Editing a nanobody against 5-formyltetrahydrofolate cyclo-ligase

The target was 5-formyltetrahydrofolate cyclo-ligase from Bittarella massiliensis.

Target sequence: MAEKAVSKKEARERARSYRQGLRPGPKNKMDTAIARGFFEGAGGDERGAALYYSLPQEVDTRRIMRRLLAEGKRVYLPQTSPAGKMRMVRFEGSRQLAKGPYGILEPTGSTVLDKRMALPILVPGLAFDRRGHRVGYGGGYYDRYLKNYPGLKVGLCYEACLLDEIEVDPWDQPVDILLTERGEYAAKR

Starting nanobody, numbered sequentially along the chain: QVQLQESGGGLVQAGGSLRLSCAASEHIFGILPTGWFRQAPGKEREFVAAIKVIGDTTYYADSVKGRFTISRDNAKRTQYLQMSSLKPEDTAVYYCAASFSEYGLSDPSEYDYWGQGTQVTVSS

Modelled complex:
């Protein structure tokens, strides 16, 4: 029996409930598996990647970022502007982080990612569905940034936060690949 | 590939001091959490000290707290372990290590890069 699409609200509630119950040990094991999966796939790009500086309850992208830097690859992180736009800025180490306007650590550099490089980009979300759609914390920054993005878009989530179908809006921008602790899935289109 | 190399070990009298250094082949101090471990003959590798990236927060095993200080100089690609008030039971091979994760920094299985070790011998 096929499940019907869940609302964005219901998807957020399920994802938040799962994450609130997630203990540090099991989380560490899943984050390790996700990082391994990334480096076995899109993380093989010699040039580097764009990603995000994860919050404690998110998939741990900090270990991915640290490994990229240790391997001499380029890392780009999101920086927000007062105009509400997001850009990806080169990040080379922890002294290049400061609290931004929303109290979240952001890179302080000025070298902006040229989207034409087509680097893989890791995309945050509370939940994803099998078609590559996501629900986040709101704001629409990634939907605007990902419009016409030429590189591979990789959604990171825990398997429990990967649903069959989430109700979408016309302006939502899907990812190409879903990566969980259980493996990599091409988004169904 | 990151390589770590310890130096500064040697023979020292009880009550003395030594400073161990760990040089990295890449610019990782300031990027990765790092630490020091030690292993005496016939014993398991045990945690000594670690330093996180954010806030430069330091952690120490109870046995060395107040006597050892971990620090780093990111520009020189070097981490240090300043050891003072040394005791014969501090005799061990000391290892520098680095991890991609800040989880479980007292657990040697959570570390991704290891040095070759440097011998510290404390005589009475």

All structures and outcomes described here were predicted by a model, and none was measured in an experiment.

The first variant carried I31V in the binder's CDR1, and it came out ahead of the starting design in the prediction. Isoleucine had rested against target L69. Valine kept that contact and also lay against target R66. Both side chains are hydrophobic and branched at the beta carbon, so being one carbon smaller may simply have let the loop settle better against the target helix. This variant became the parent.

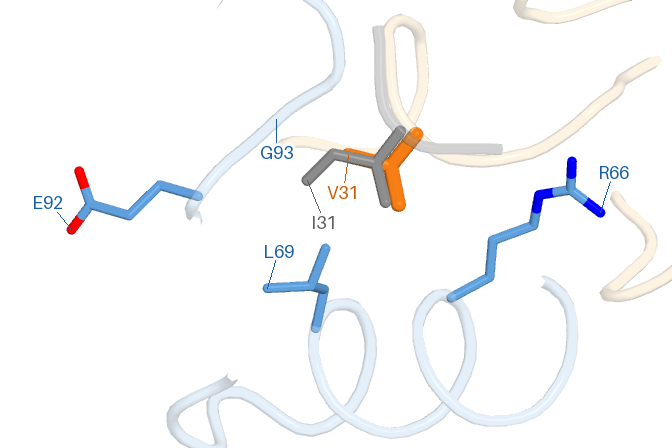
The I31V edit with target R66, L69, E92 and G93, showing the old side chain in gray, the new one in orange and the target residues in blue. The close-ups each come from a single predicted structure, whose polar contacts are dashed; the text goes by what most predictions agree on, which may be fewer bonds.

Y103L, in CDR3, had a strongly negative predicted effect. The parent's tyrosine lay across target P24, G25 and N28, and with leucine there the nanobody could not be placed reliably on the target. A glycine leaves a helix backbone exposed, and a flat ring probably covers such a surface better than a shorter, forked side chain. Y103 was retained.

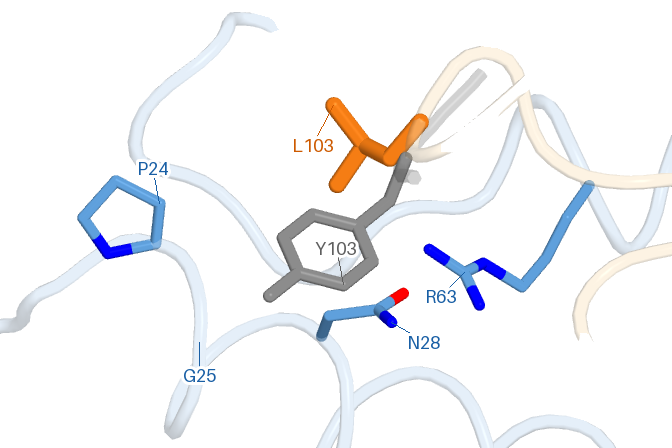
Y103L beside target P24, G25, N28 and R63.

The CDR3 pair S101N/E102D came out far behind the parent. Binder S101 had made a hydrogen bond to target R63, whereas asparagine only leaned on it. At 102, aspartate preserved the salt bridge to target R66 but gave up the packing that glutamate had provided. Each conservative edit thus removed something from an arginine contact, though this variant alone could not apportion the cost. The pair was dropped.

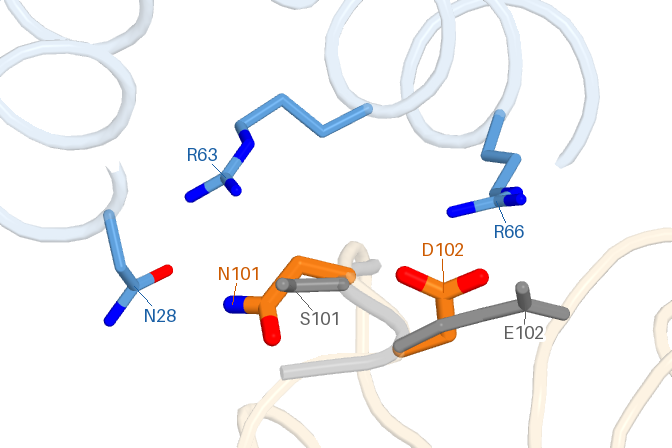
S101N/E102D with target N28, R63 and R66.

With F100Y, also in CDR3, the prediction put the variant far behind. Phenylalanine had packed against target R63 and R67 and formed a backbone hydrogen bond to R66. Tyrosine held on to the bond and the R67 contact but no longer packed against R63. The added hydroxyl may have been awkward to accommodate, displacing the ring from the aliphatic stem of that arginine. The parent kept its phenylalanine.

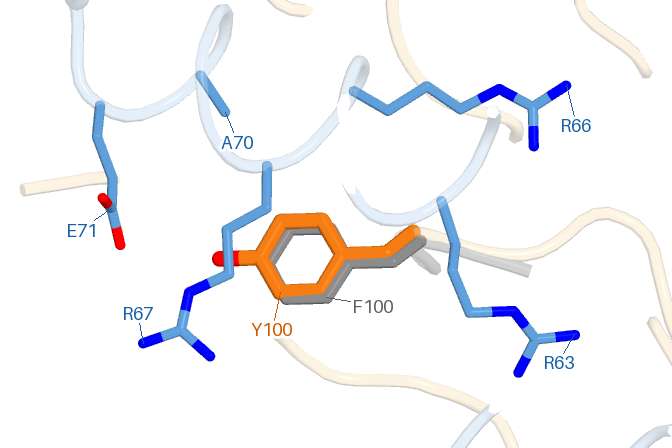
F100Y among target R63, R66, R67, A70 and E71.

E102D was then tried alone, and its predicted effect was negative. Again the salt bridge to target R66 survived while the packing against it disappeared. Binder F100 picked up contact with R66, evidently without making up the difference. Charge alone therefore seemed insufficient at 102, where glutamate's extra methylene probably let it lie alongside the arginine as well as pair with it. Glutamate stayed.

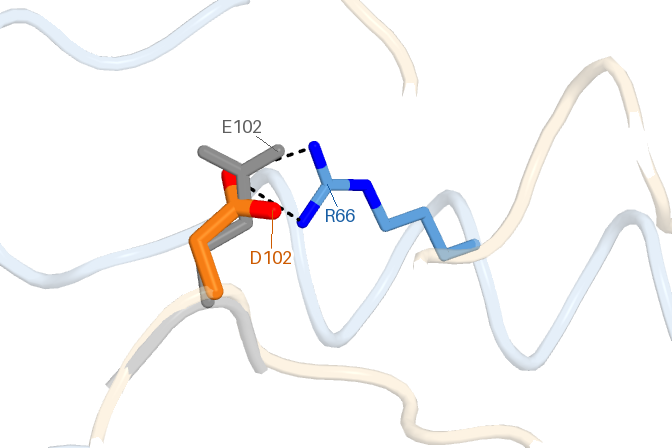
E102D next to target R66.

S101N by itself came out behind in the prediction. The hydrogen bond to target R63 gave way to simple packing, and binder F100 lost its own contact with R63. Serine's short hydroxyl apparently met the arginine in a geometry that the larger amide could not reproduce. This edit was also discarded. Neither S101N nor E102D alone fell as far as the pair had, suggesting that their costs accumulated.

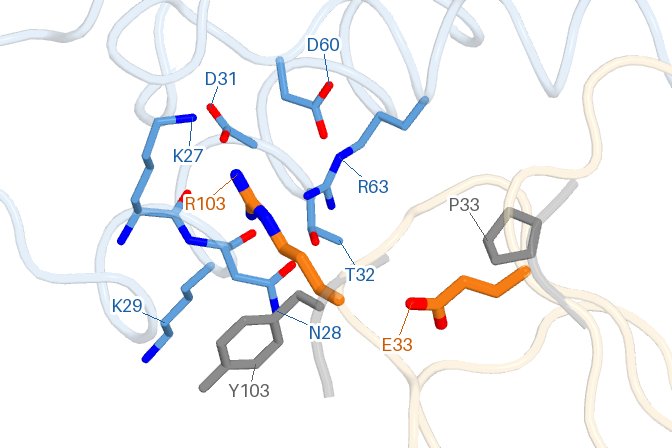
Y103R/P33E, laid onto the earlier design's pose, with target K27, N28, K29, D31, T32, D60 and R63.



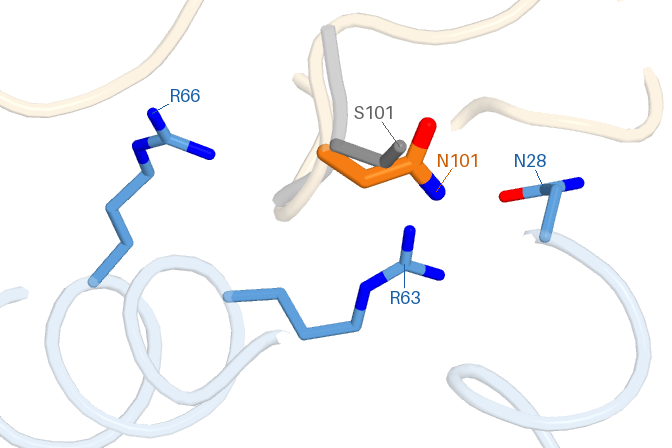
S101N with target N28, R63 and R66.

Between those two single edits in the run came P33E/Y103R, spanning CDR1 and CDR3, which fell far behind the same parent. Binder P33 had only grazed target R66, while Y103 covered target P24, G25 and N28. The variant had no dependable bound structure. Losing either the proline's rigidity or the aromatic ring could have been responsible, as could the new charges, and neither edit was kept.

For E26G/Y103I, again one edit in CDR1 and one in CDR3, the predicted effect was strongly negative. Binder E26 had made only glancing contact with target A70, whereas Y103 had a well-defined seat on the target helix around G25. The model found no convincing arrangement for the complex. This echoed Y103L and fitted a need for the ring, although a glycine at 26 might also have loosened CDR1. The parent was unchanged.

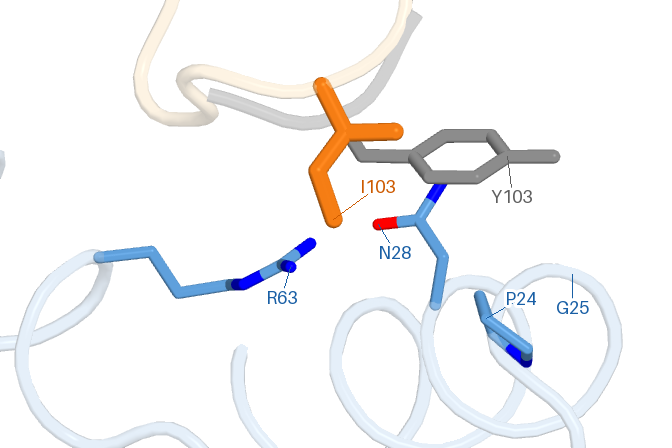
Y103I against target P24, G25, N28 and R63.

L32I, in CDR1, left the variant far behind in the prediction. Leucine had packed against target R66, and its isomer yielded no trustworthy pose from which to read new contacts. Size and hydrophobicity were essentially the same, which pointed to shape. Moving the branch next to the backbone may have crowded the loop or drawn bulk away from the arginine. The edit was not carried forward.

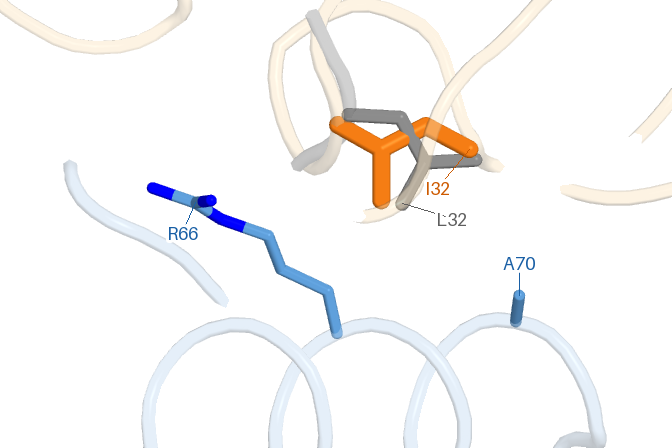
L32I near target R66 and A70.

L32F, at the same position, came out ahead. Phenylalanine packed against target R66 as leucine had, but the contacts around it shifted. Binder E26 gained a salt bridge to target R95, and binder F29 and V31 gained backbone hydrogen bonds to target S94 and R66, respectively. In exchange, V31 left target L69 and binder E102 stopped packing against R66. The larger, flatter side chain seemed to reseat CDR1 so that more of it engaged the target. The new parent carried I31V/L32F.

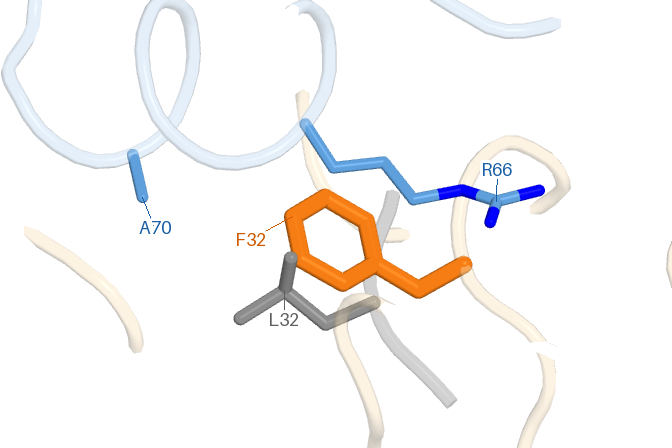
L32F near target R66 and A70.

The predicted effect of V31S in CDR1 was negative. In this parent, valine lay against the target loop at F91, G93 and S94 and made a backbone hydrogen bond to R66. Serine kept that bond but replaced the packing with hydrogen bonding to S94. Elsewhere, the salt bridges from binder E26 to target R95 and from binder E102 to target R62 were lost, along with the bond from binder F29 to S94. The new polar contacts apparently did not repay those losses, and the parent stood.

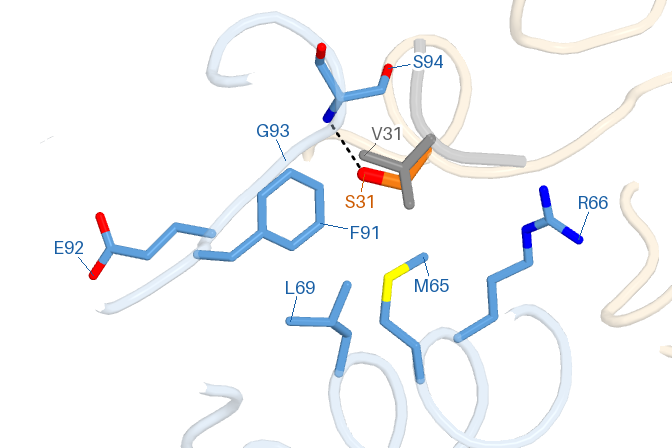
V31S surrounded by target M65, R66, L69, F91, E92, G93 and S94.

S101E in CDR3 came out far behind the parent. Glutamate traded serine's hydrogen bond to target R63 for packing and a salt bridge with the same residue, and binder F100 gained contact with target A70. However, neighbouring E102 lost its salt bridge to target R66. An extra acid looks attractive on a surface so rich in arginine, but here it may have disturbed a more valuable pairing. Serine was kept.

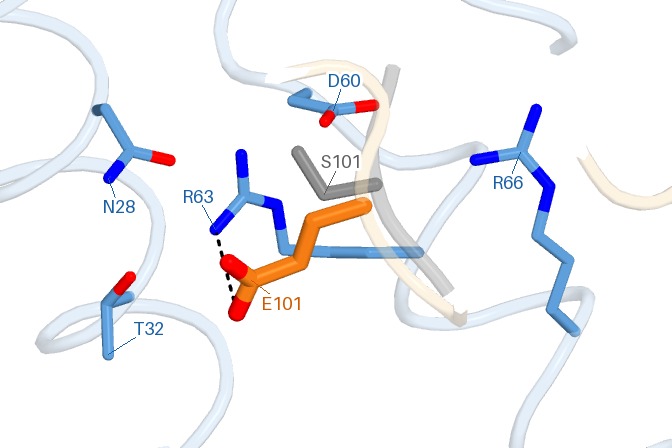
S101E with target N28, T32, D60, R63 and R66.

Back in CDR1, F32V had a large negative predicted effect. Valine still touched target R66, but much of what had arrived with phenylalanine was undone. The links from binder E26 to target R95 and from binder F29 to target S94 disappeared, and binder V31 left target G93 and returned to L69. Together with L32I, this suggested that beta-branched side chains suited position 32 poorly. F32 remained in the parent.

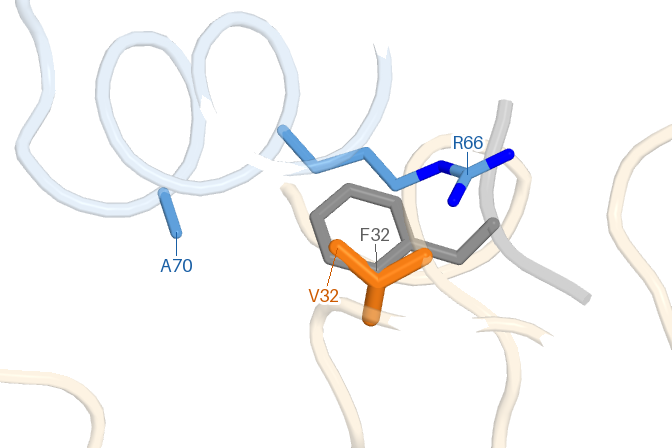
F32V beside target R66 and A70.

V31S/F100L, combining CDR1 and CDR3 edits, came out ahead in the prediction. Serine kept the backbone hydrogen bond to target R66 and the contact with F91, but not valine's packing against G93 and S94. Binder H27 took over those residues, and binder F32 now reached target L69. Leucine at 100 preserved the backbone bond to R66 and the packing against target R66 and R67, giving up R63. Binder E26 and F29 lost their links to the target loop, but an unfavorable approach between binder R77 and target R95 also vanished.

V31S alone had come out behind this same parent, so F100L appeared to make the difference in the presence of serine, perhaps by letting the nanobody sit a little differently. Whether leucine would have helped alongside V31 was not tested. Both edits passed into the parent.

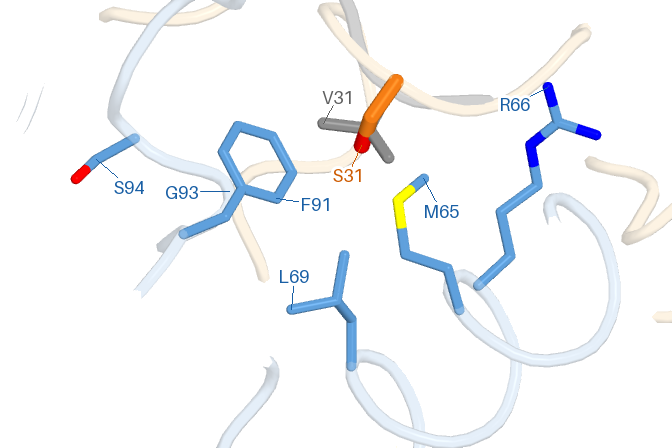
V31S with target M65, R66, L69, F91, G93 and S94.

F32Q/S101Q put glutamines into CDR1 and CDR3, with a strongly negative predicted effect. Binder F32 had lain against target R66 and L69, and S101 had hydrogen bonded to target R63. The variant could not be docked with any certainty. One edit removed a hydrophobic ring and the other lengthened a side chain where larger residues had already fared poorly, so either could have contributed. Both were dropped.

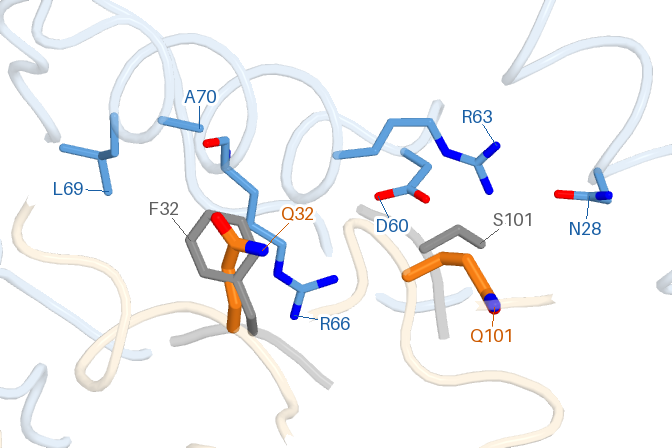
S101Q/F32Q with target N28, D60, R63, R66, L69 and A70.

The variant with S99D in CDR3 came out far behind. Serine and aspartate alike made only marginal contact with target R66. The changes appeared in CDR1, where binder H27 lost target G93 and S94, and binder S31 exchanged its packing against target F91 for a hydrogen bond to the S94 backbone. Direct contacts at 99 did not explain the result, though the new charge might have altered how the loops supported each other. The parent kept S99.

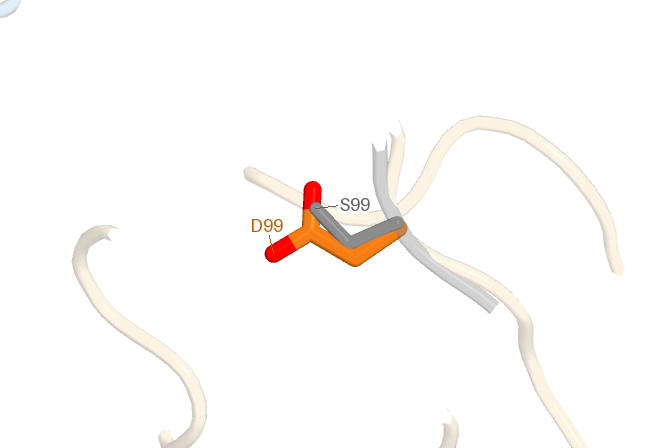
The S99D edit, with no target residue near enough to be drawn.

For Y113M, at the end of CDR3, the predicted effect was strongly negative. Tyrosine had merely brushed target A70, yet with methionine no reliable complex emerged. So slight a contact hardly accounted for the loss, and the ring may instead have helped hold the binder's own loop in shape. The edit was not adopted.

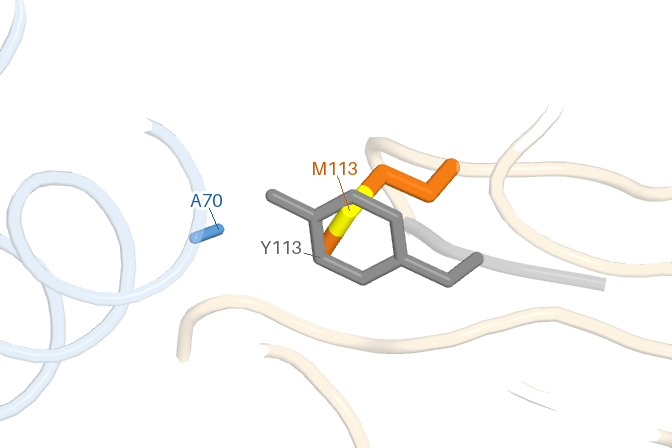
Y113M near target A70.

The best design overall was the parent established by V31S/F100L. It differed from the start by I31S/L32F/F100L, came out far ahead of it in the prediction, and had a confidently modelled interface.

Final sequence: QVQLQESGGGLVQAGGSLRLSCAASEHIFGSFPTGWFRQAPGKEREFVAAIKVIGDTTYYADSVKGRFTISRDNAKRTQYLQMSSLKPEDTAVYYCAASLSEYGLSDPSEYDYWGQGTQVTVSS

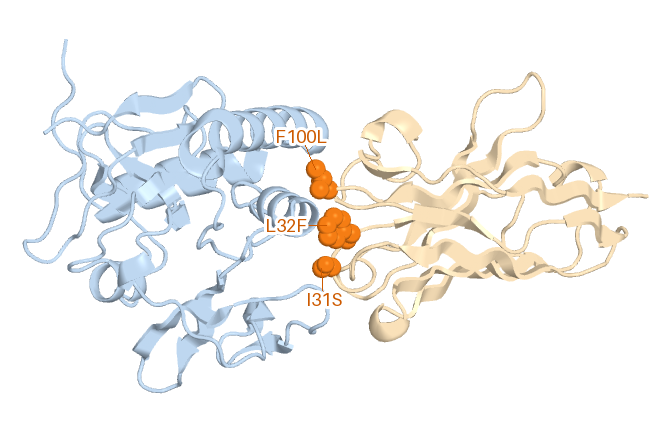
The whole final complex, with the target in pale blue, the binder in pale orange and the side chains that differ from the start as orange spheres.

Taken together, the predictions favored a binder gathered around target R66 and its helix. Binder S31 and L100 made backbone hydrogen bonds to that arginine, F32, P33 and L100 packed against it, and E102 paired with its charge. Beyond this core, binder S101 bonded to target R63 and Y103 covered target P24, G25 and N28. Binder H27, S31 and framework N74 engaged the target loop from F91 to S94, while binder Q1 and V2 met target A70.

The preferred side chains were an aromatic ring at 32, a small hydroxyl at 101, an acid with glutamate's reach at 102 and tyrosine at 103. Position 100 suited a hydrophobic residue without a polar tip. Position 31 depended on context, with valine favored alongside F100 and serine coming out ahead only together with L100. The predictions disfavored beta branching at 32, tyrosine at 100, larger residues at 101 even when they added a salt bridge, a shorter acid at 102 and every variant that removed Y103. They also favored keeping S99 and Y113, although both scarcely touched the target.